User: A lone tryptophan sits in a loop at an otherwise mostly helical site on my target, a DUF7041 domain-containing protein from Arthropoda. The binder is an antibody Fv.

Target: MKEPSDSSDGKAVSHFEVSRIAVKVPPFWRENPAIWFLQLESQFITNGIVQDSTKYHTVVASVETEILSQVSDIITSPPNNDMYKTLKKRLINIFSDSEERRLKKLLQDA

Starting design: VH: EVQLVQSGAEVKKPGESLRISCKGSGYSFTDDDISWVRQMPGKGLEWMGRIDPGNSGTNYSPSFQGHVTLSADKSISTAYLQWSSLKASDTAIYYCARLDFEPPYTLDSWGQGTLVTVSS VL: DIQMTQSPSSLSASVGDRVTITCRASQSIYQGLNWYQQKPGKAPKLLIYAAFLLHSGVPSRFSGRLSGTDFTLTISSLQPEDFATYYCQQIYSSSGTFGQGTKVEIK

Structure prediction before any mutation:
């Protein structure tokens, strides 16, 4: 299992500037995760975030535990490459528009 | 380099069956969905549906539901578009495209298109 | 059910012209809009995603803008290679519908 955020062993000096970029992550949008990711990715661009691992860890740090529990296999054993893309695809597919999700939405409005 | 290579042009008669193919390379085929897009002569683009090659899950446009079938064989990195009974109105160019998730729901790589001509 | 109304259906322009193409969504789709370019005999290619973000390798003369349900694609100085048909696509719903296209022709 590879955890890019844990690869730094504390001997890194201050000039390894991992920019603490203040991405304004909106709350995860269960009803339309594809648009949520577009909004998040706009933030990545405006803040100069390009690394897959940084994007991945931003999502993991920002999304509610309840949502992350549905992708716990990815969280505990991330793929070697394309961690963000893998997580994004899974979250979009789990929460994508469906007959079941549409029915839940109608019940919420009642 | 991501490439999608489609099967060649087809000339068919109404009522015949047909399966056309789209072979992906340069990426892990099961990582992304394949979308199919129709373009009738002189007309615009029409989204037909998509397939997840990893689990064979499909999503069809209502206009094509029941008329076409999407399938995939991940062992040979190939997606298929199939008609059980062609109509003359099926004459068109059919594109496959990779539905990417970086960013979500973009068609970032396209096949060259397959011309299907259905005429008596 | 989301309708995308694209206008104009065609336009004629000269090299160097500023060209603007519009798509209007029948409801709010937020930034859920892509723009594609298609040249005759070729597959479409992605230009813009999230309404205003340039896809990799797309020249900076292309730009996108949204205001409410109105989306525009602008080419600031038209080049010979920009004569093509342009399509918007909404991705707010899973159906992913396209606008009907705008053909940009040489004047």
């Amino acid at each position: 299992m590879k955890e890019p955020s844990d690869s730094s062993d504390g001997k890194a000096v201050s000039h390894f500037e991992v920019s603490r970029i203040a991405v304004k992550v909106p709350p995860f949008w269960r009803e339309n995760p594809a648009i949520w990711f577009l909004q998040l990715e706009s933030q990545f661009i405006t803040n100069g975030i390009v690394q897959d691992s940084t994007k991945y860890h931003t999502v993991v740090a920002s999304v509610e535990t309840e949502i992350l529990s549905q992708v716990s296999d990815i969280i505990t054993s991330p793929p070697n490459n394309d961690m963000y893309k893998t997580l994004k695809k899974r979250l979009i597919n789990i929460f994508s528009d469906s007959e079941e999700r549409r029915l839940k939405k109608l019940l919420q409005d009642a | 380099e991501v490439q999608l290579v489609q099967s060649g042009a087809e000339v068919k008669k109404p009522g015949e069956s047909l399966r056309i193919s789209c072979k992906g390379s340069g990426y892990s085929f099961t990582d992304d969905d394949i979308s199919w897009v129709r373009q009738m002569p002189g007309k615009g683009l029409e989204w037909m549906g998509r397939i997840d090659p990893g689990n064979s899950g499909t999503n069809y446009s209502p206009s094509f539901q029941g008329h076409v079938t999407l399938s995939a064989d991940k062992s040979i990195s190939t997606a298929y578009l199939q008609w059980s009974s062609l109509k003359a109105s099926d004459t068109a160019i059919y594109y496959c495209a990779r539905l990417d998730f970086e960013p979500p729901y973009t068609l970032d790589s396209w096949g060259q298109g397959t011309l299907v001509t259905v005429s008596s | 059910d989301i309708q995308m109304t694209q206008s104009p259906s065609s336009l004629s322009a000269s090299v160097g012209d500023r060209v603007t193409i519009t798509c209007r969504a029948s409801q709010s789709i937020y930034q859920g809009l892509n723009w594609y370019q298609q040249k005759p005999g070729k597959a479409p290619k992605l230009l813009i995603y999230a309404a205003f973000l340039l896809h990799s390798g797309v020249p900076s003369r292309f730009s996108g803008r949204l205001s409410g349900t109105d989306f525009t694609l602008t080419i600031s100085s038209l080049q010979p290679e920009d004569f093509a048909t342009y399509y918007c696509q909404q991705i707010y719903s899973s159906s992913g519908t396209f606008g009907q296209g705008t053909k940009v022709e040489i004047k």

How do they meet?

Advisor: The light chain (LC) covers that tryptophan, W29, and the nearby I35 and L38. The heavy chain (HC) lays its CDR3 over A34 and I92 and meets the lysines K85, K88 and K89. Binder residues carry HC or LC, bare ones are the target's, and numbering is sequential along each chain. All structures and outcomes here are computed predictions, with no experiment to confirm them.

User: The first trial is LC Y30H. This CDR1 tyrosine rests against W29 and I35. What happens?

Advisor: Predicted binding is essentially unchanged, so the starting design remains the current lead. Histidine touches the same two residues, which suggests that a smaller ring can do the job.

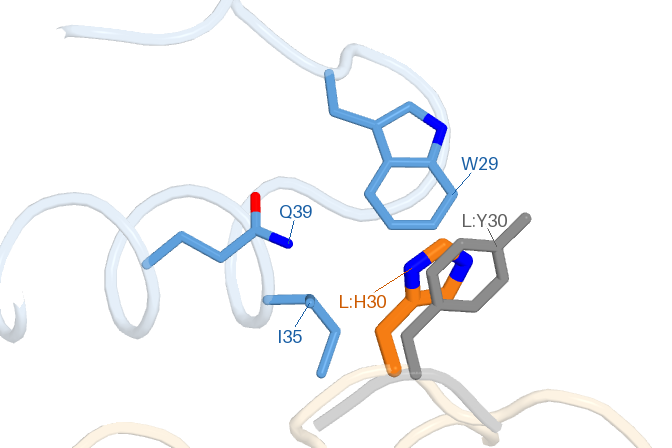
LC Y30H near W29, I35 and Q39, with the old side chain gray, the new one orange and target residues blue. Here and below, any dashes link polar atoms that lie close in one sampled model; only those that persist from model to model count as bonds in the text.

User: What about HC F101Y? The phenylalanine, in CDR3, lies against K89 and I92, with a backbone hydrogen bond to K88.

Advisor: This is predicted to improve binding and joins the current lead. Tyrosine keeps those contacts and adds a hydrogen bond to N93. The gain probably comes from its hydroxyl finding a polar partner beside the hydrophobic patch.

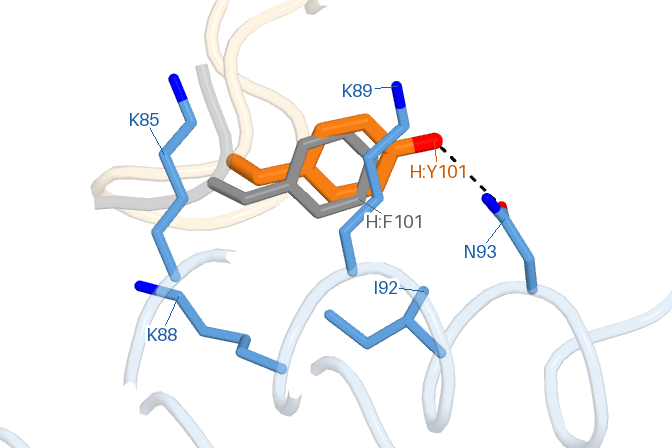
HC F101Y with K88, K89, I92 and N93.

User: LC Y92I replaces a CDR3 tyrosine that contacts W29 and makes a backbone hydrogen bond with N32. How does it fare?

Advisor: It is computed to be strongly unfavorable, and the tyrosine stays. No reliable binding arrangement emerges. A short, branched side chain may be a poor substitute for a flat ring against tryptophan.

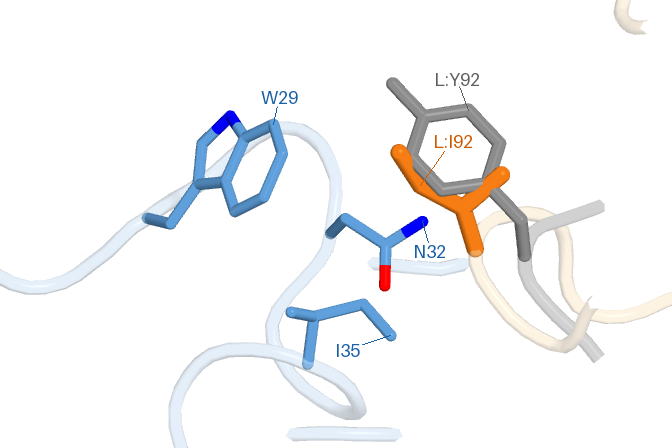
LC Y92I beside W29, N32 and I35.

User: And HC Y101F/HC E102L/LC Q31S? The tyrosine bonds to N93, the glutamate leans on K85, and the glutamine contacts Q39 and hydrogen-bonds to S42.

Advisor: Together they are predicted to destabilize the complex greatly, and none is kept. The binder cannot be placed with confidence. Each mutation removes or shortens a polar group, which may matter, but their effects cannot be separated.

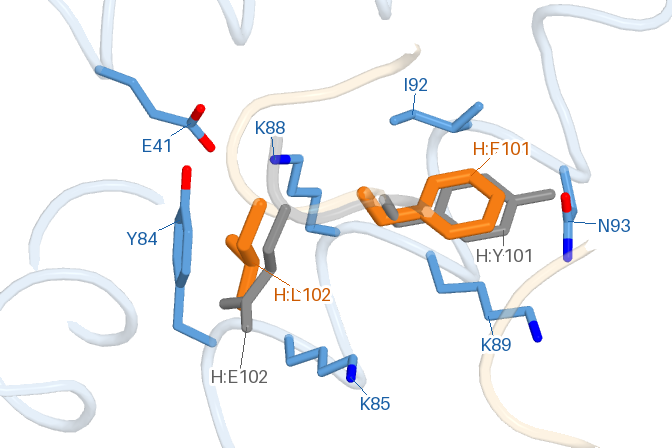
HC Y101F/HC E102L with K85, K88, I92 and N93.

User: HC Y101W/HC E102D/LC F52Q changes the same HC pair, plus a CDR2 phenylalanine that grazes S42. What follows?

Advisor: The set is predicted to impair binding, so the current lead stands. The binder shifts, the new tryptophan lacks the N93 bond, and LC Q52 has no lasting contact. HC D102 gains a salt bridge to K88 but sits near the like-charged E41. That repulsion and the lost bond may outweigh the gains, which also include a bridge from HC D31 to K89.

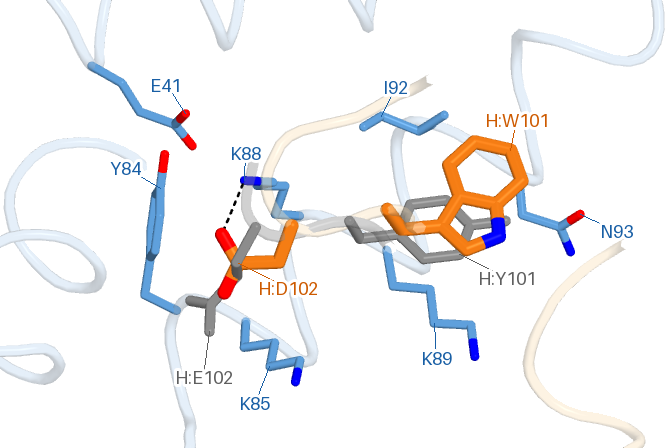
HC Y101W/HC E102D with E41, K85, K88 and N93.

User: What does LC A50F do? This CDR2 alanine sits against L38.

Advisor: It is predicted to impair binding severely and is dropped. There is no dependable pose to inspect, but the space against L38 plausibly fits a methyl group and cannot take a phenyl ring.

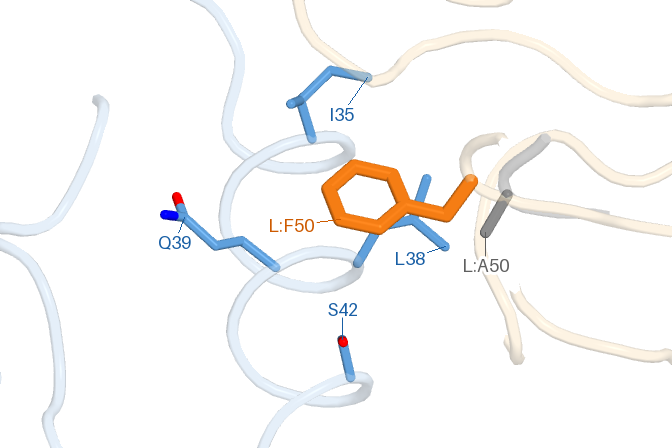
LC A50F near I35, L38, Q39 and S42.

User: Take HC Y101F/HC P104R/LC S94G. The tyrosine reaches N93, the proline nestles among A34, L38 and I92, and the serine has no regular partner.

Advisor: This combination is computed to be highly unfavorable, leaving the current lead in place. Its contacts cannot be trusted. Putting a long, charged arginine into a hydrophobic patch is a likely cost, though the trial does not isolate it.

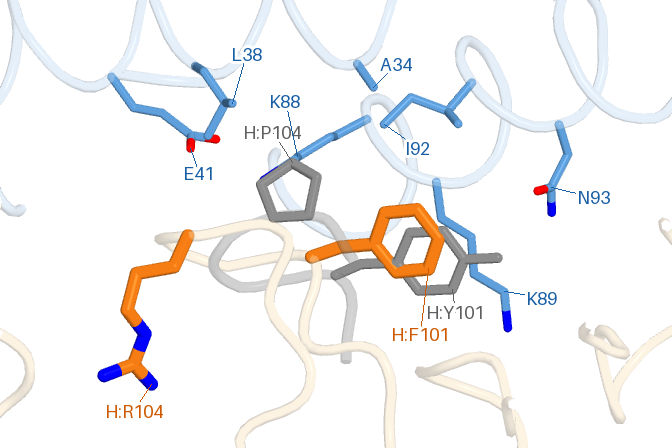
HC Y101F/HC P104R with A34, L38, I92 and N93.

User: How about HC P104V alone, at that proline among A34, L38 and I92?

Advisor: Valine is predicted to stabilize the complex and is carried forward. It touches the same three residues. Elsewhere, K89 gains a backbone hydrogen bond with HC T30 and a salt bridge with HC D52, and LC Y92 picks up I35. Valine may preserve the hydrophobic fit while freeing the loop from proline's constraint, letting the rest settle.

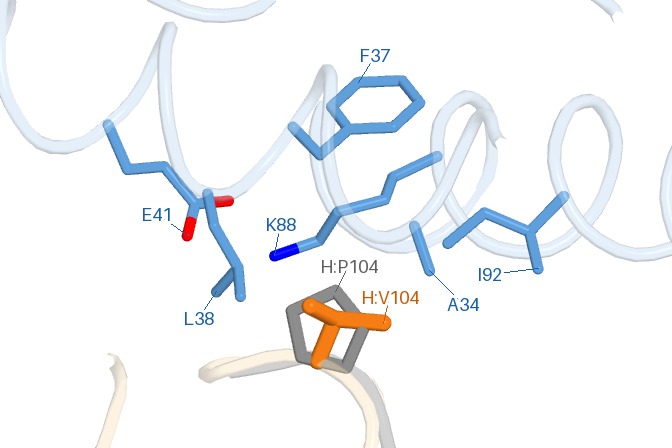
HC P104V among A34, L38 and I92.

User: In HC D33E/HC Y101F/LC S93F, the aspartate skims K89, the tyrosine bonds to N93, and the serine has no consistent contact. What is the result?

Advisor: The trio is computed to be unfavorable and is set aside. LC F93 reaches the target's E100 and L103, but HC E33 only brushes N93, and both the N93 hydrogen bond and the HC D52 bridge to K89 disappear. The new packing apparently does not repay those polar losses.

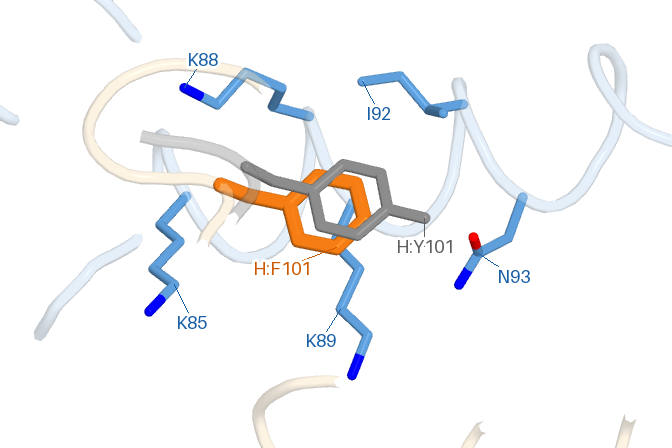
HC Y101F beside K89, I92 and N93.

User: LC Q31A trims a CDR1 glutamine that now only brushes L38, Q39 and S42. Does it matter?

Advisor: It is predicted to impair binding sharply, so glutamine remains. Alanine retains just a faint contact with L38. Such light contacts do not explain so large an effect.

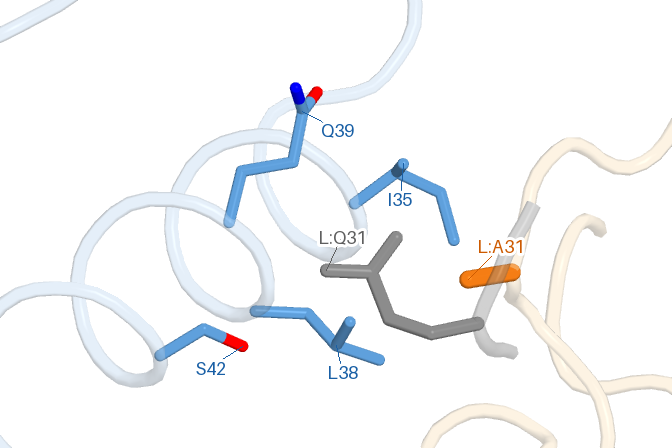
LC Q31A near L38, Q39 and S42.

User: What of HC N55E/HC Y105F/LC Y92N? The asparagine has no settled contact, HC Y105 covers A34 and I92, and LC Y92 spans W29, N32 and I35.

Advisor: These are predicted to destabilize the complex and are not adopted. HC F105 keeps its packing and HC E55 grazes R90, while LC N92 scarcely reaches N32. The binder shifts, adding LC contacts with A34 and N32 but taking HC V104 off I92. Losing the ring against W29 is one plausible cause.

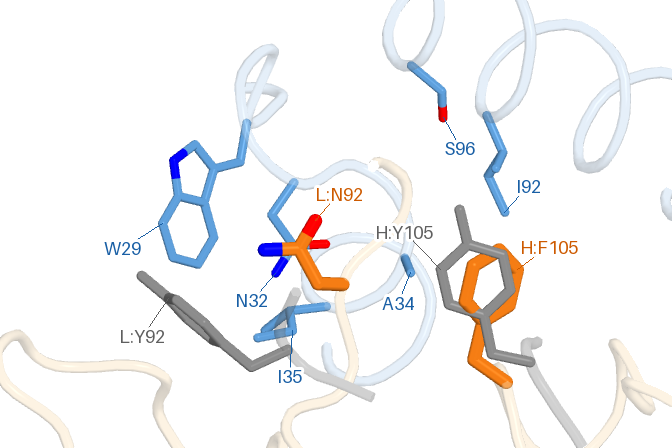
HC Y105F/LC Y92N with W29, N32, A34 and I92.

User: Consider HC Y105H/LC I29K/LC I91T. The tyrosine lies on A34 and I92, both isoleucines lightly touch I35, and LC I91 also skims L38.

Advisor: The set is computed to be very unfavorable, and the current lead holds. No convincing pose is found. All three mutations add polarity beside hydrophobic target residues, which may be the shared problem.

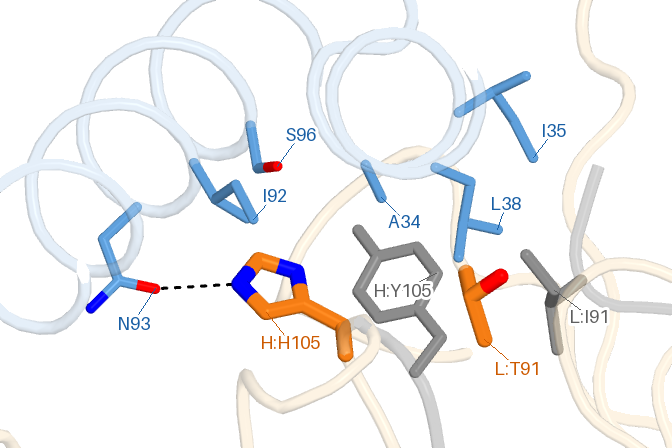
HC Y105H/LC I91T with A34, I35, L38 and I92.

User: And LC Y92H, where tyrosine spans W29, N32 and I35?

Advisor: Histidine is predicted to impair binding, so tyrosine is retained. It keeps the contacts with N32 and I35 and even adds a hydrogen bond to N32, but no longer covers W29. Alongside the isoleucine and asparagine variants, this suggests that the position needs a ring large enough to reach the tryptophan.

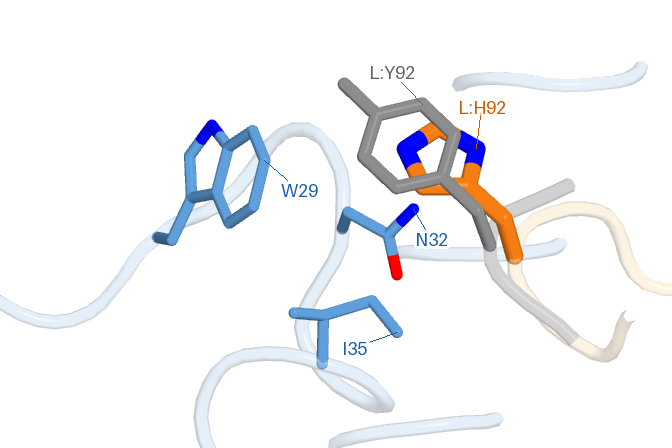
LC Y92H beside W29, N32 and I35.

User: What happens with HC Y105S, at the CDR3 tyrosine over A34 and I92?

Advisor: It is predicted to destabilize the complex markedly and is discarded. The binder's placement becomes uncertain. Serine still offers a hydroxyl, so the missing ring and its hydrophobic cover are the likely loss.

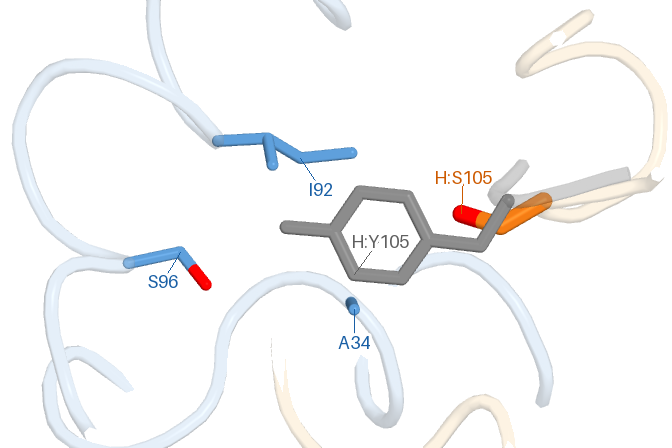
HC Y105S near A34, I92 and S96.

User: How does HC Y101F/HC E102L/LC Y30G do? HC Y101 bonds to N93, the glutamate now bridges to K55 while touching K85, and LC Y30 rests on W29 and I35.

Advisor: It is computed to be strongly unfavorable, and nothing carries forward. Without a trustworthy pose the cause is open, but the mutations remove a hydroxyl, a charge and a ring that each served a contact.

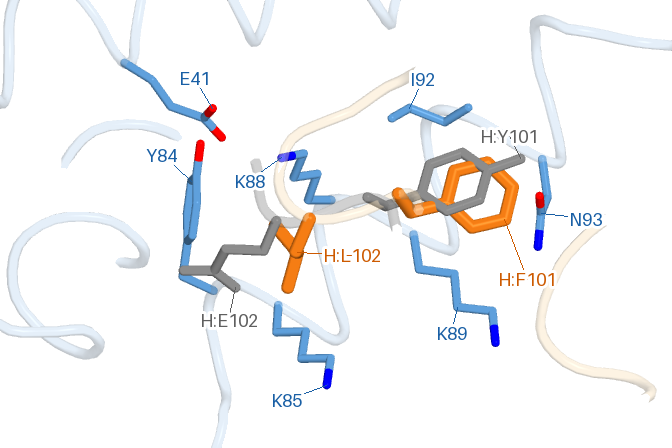
HC Y101F/HC E102L with K85, K88, K89 and N93.

User: What about HC Y105I/LC G32M/LC F52Y? The tyrosine covers A34 and I92, the glycine just meets I35 and L38, and the phenylalanine grazes S42.

Advisor: This is predicted to impair binding greatly, so the current lead is unchanged. No clear arrangement results. Methionine may crowd the helix where glycine leaves room, and isoleucine lacks the aromatic ring, but neither is tested alone.

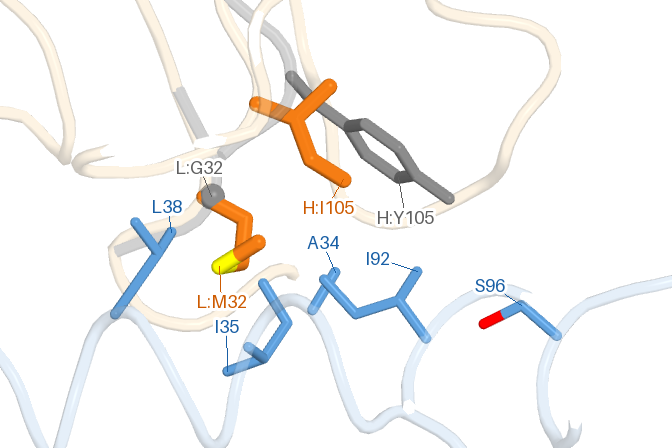
LC G32M/HC Y105I with A34, I35, L38 and I92.

User: In HC D31S/LC Y30H/LC L53R, the aspartate has a backbone hydrogen bond with K89, the tyrosine rests on W29 and I35, and the leucine touches I45. What comes of it?

Advisor: The combination is computed to be favorable and becomes the current lead. All those contacts persist: a backbone bond needs no particular side chain, histidine supplies a ring, and arginine's carbon chain can lie against I45. The contacts do not explain the gain. LC Y30H alone is about neutral in the starting design, and the other two are never isolated.

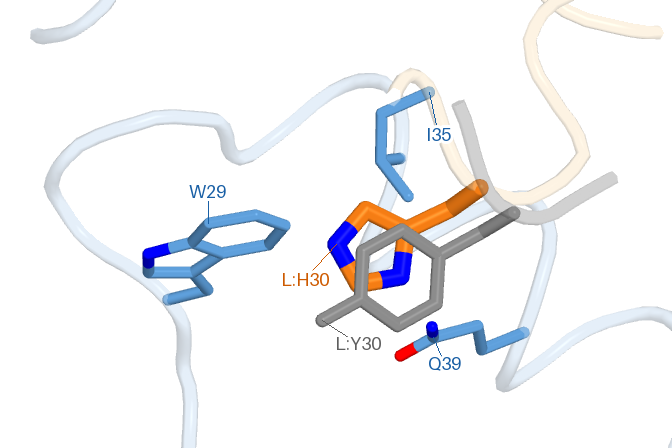
LC Y30H with W29, I35 and Q39.

User: And HC E102Q? In the current lead, this glutamate only lightly touches K55, Y84, K85 and K88.

Advisor: The mutation is predicted to destabilize the complex, so glutamate stays. Glutamine merely grazes K88, although HC P103 gains contacts with L38 and K88. Since the two side chains are similar in size, the negative charge probably helps among these lysines even without a steady salt bridge.

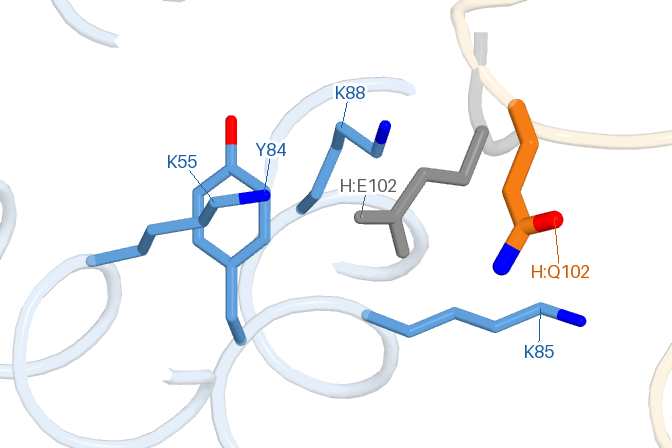
HC E102Q among K55, Y84, K85 and K88.

User: Which design comes out best overall?

Advisor: The one carrying HC D31S/HC F101Y/HC P104V/LC Y30H/LC L53R. Together these are predicted to improve binding greatly over the start, with moderate confidence in the modelled interface.

Final design: VH: EVQLVQSGAEVKKPGESLRISCKGSGYSFTSDDISWVRQMPGKGLEWMGRIDPGNSGTNYSPSFQGHVTLSADKSISTAYLQWSSLKASDTAIYYCARLDYEPVYTLDSWGQGTLVTVSS VL: DIQMTQSPSSLSASVGDRVTITCRASQSIHQGLNWYQQKPGKAPKLLIYAAFRLHSGVPSRFSGRLSGTDFTLTISSLQPEDFATYYCQQIYSSSGTFGQGTKVEIK

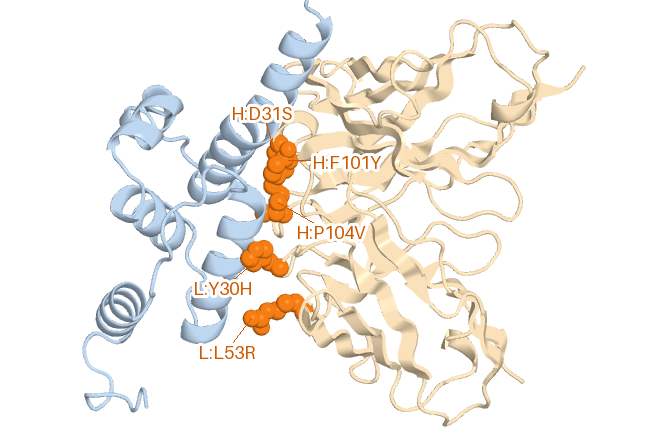
The whole final complex, with the target pale blue, the binder pale orange and side chains that differ from the start as orange spheres.

User: So what does this target want from a binder?

Advisor: The predictions favor hydrophobic cover over A34, L38 and I92, with a compact valine at HC 104, an aromatic ring at HC 105 and a small alanine at LC 50. Tyrosine at HC 101 adds a hydrogen bond to N93 at the edge of that patch. Around W29 and I35 they favor two rings: tyrosine at LC 92, and tyrosine or histidine at LC 30.

Near the lysines they favor acidic partners. HC D32 and HC D100 pair with K85, HC D33 and HC D52 pair with K89, and glutamate is preferred at HC 102.

They argue against shrinking the rings at LC 92 and HC 105, adding bulk against L38, neutralizing HC E102 or trimming LC Q31, however slight its contacts look. Charged side chains on the hydrophobic patch also look costly, though that rests only on combined mutations.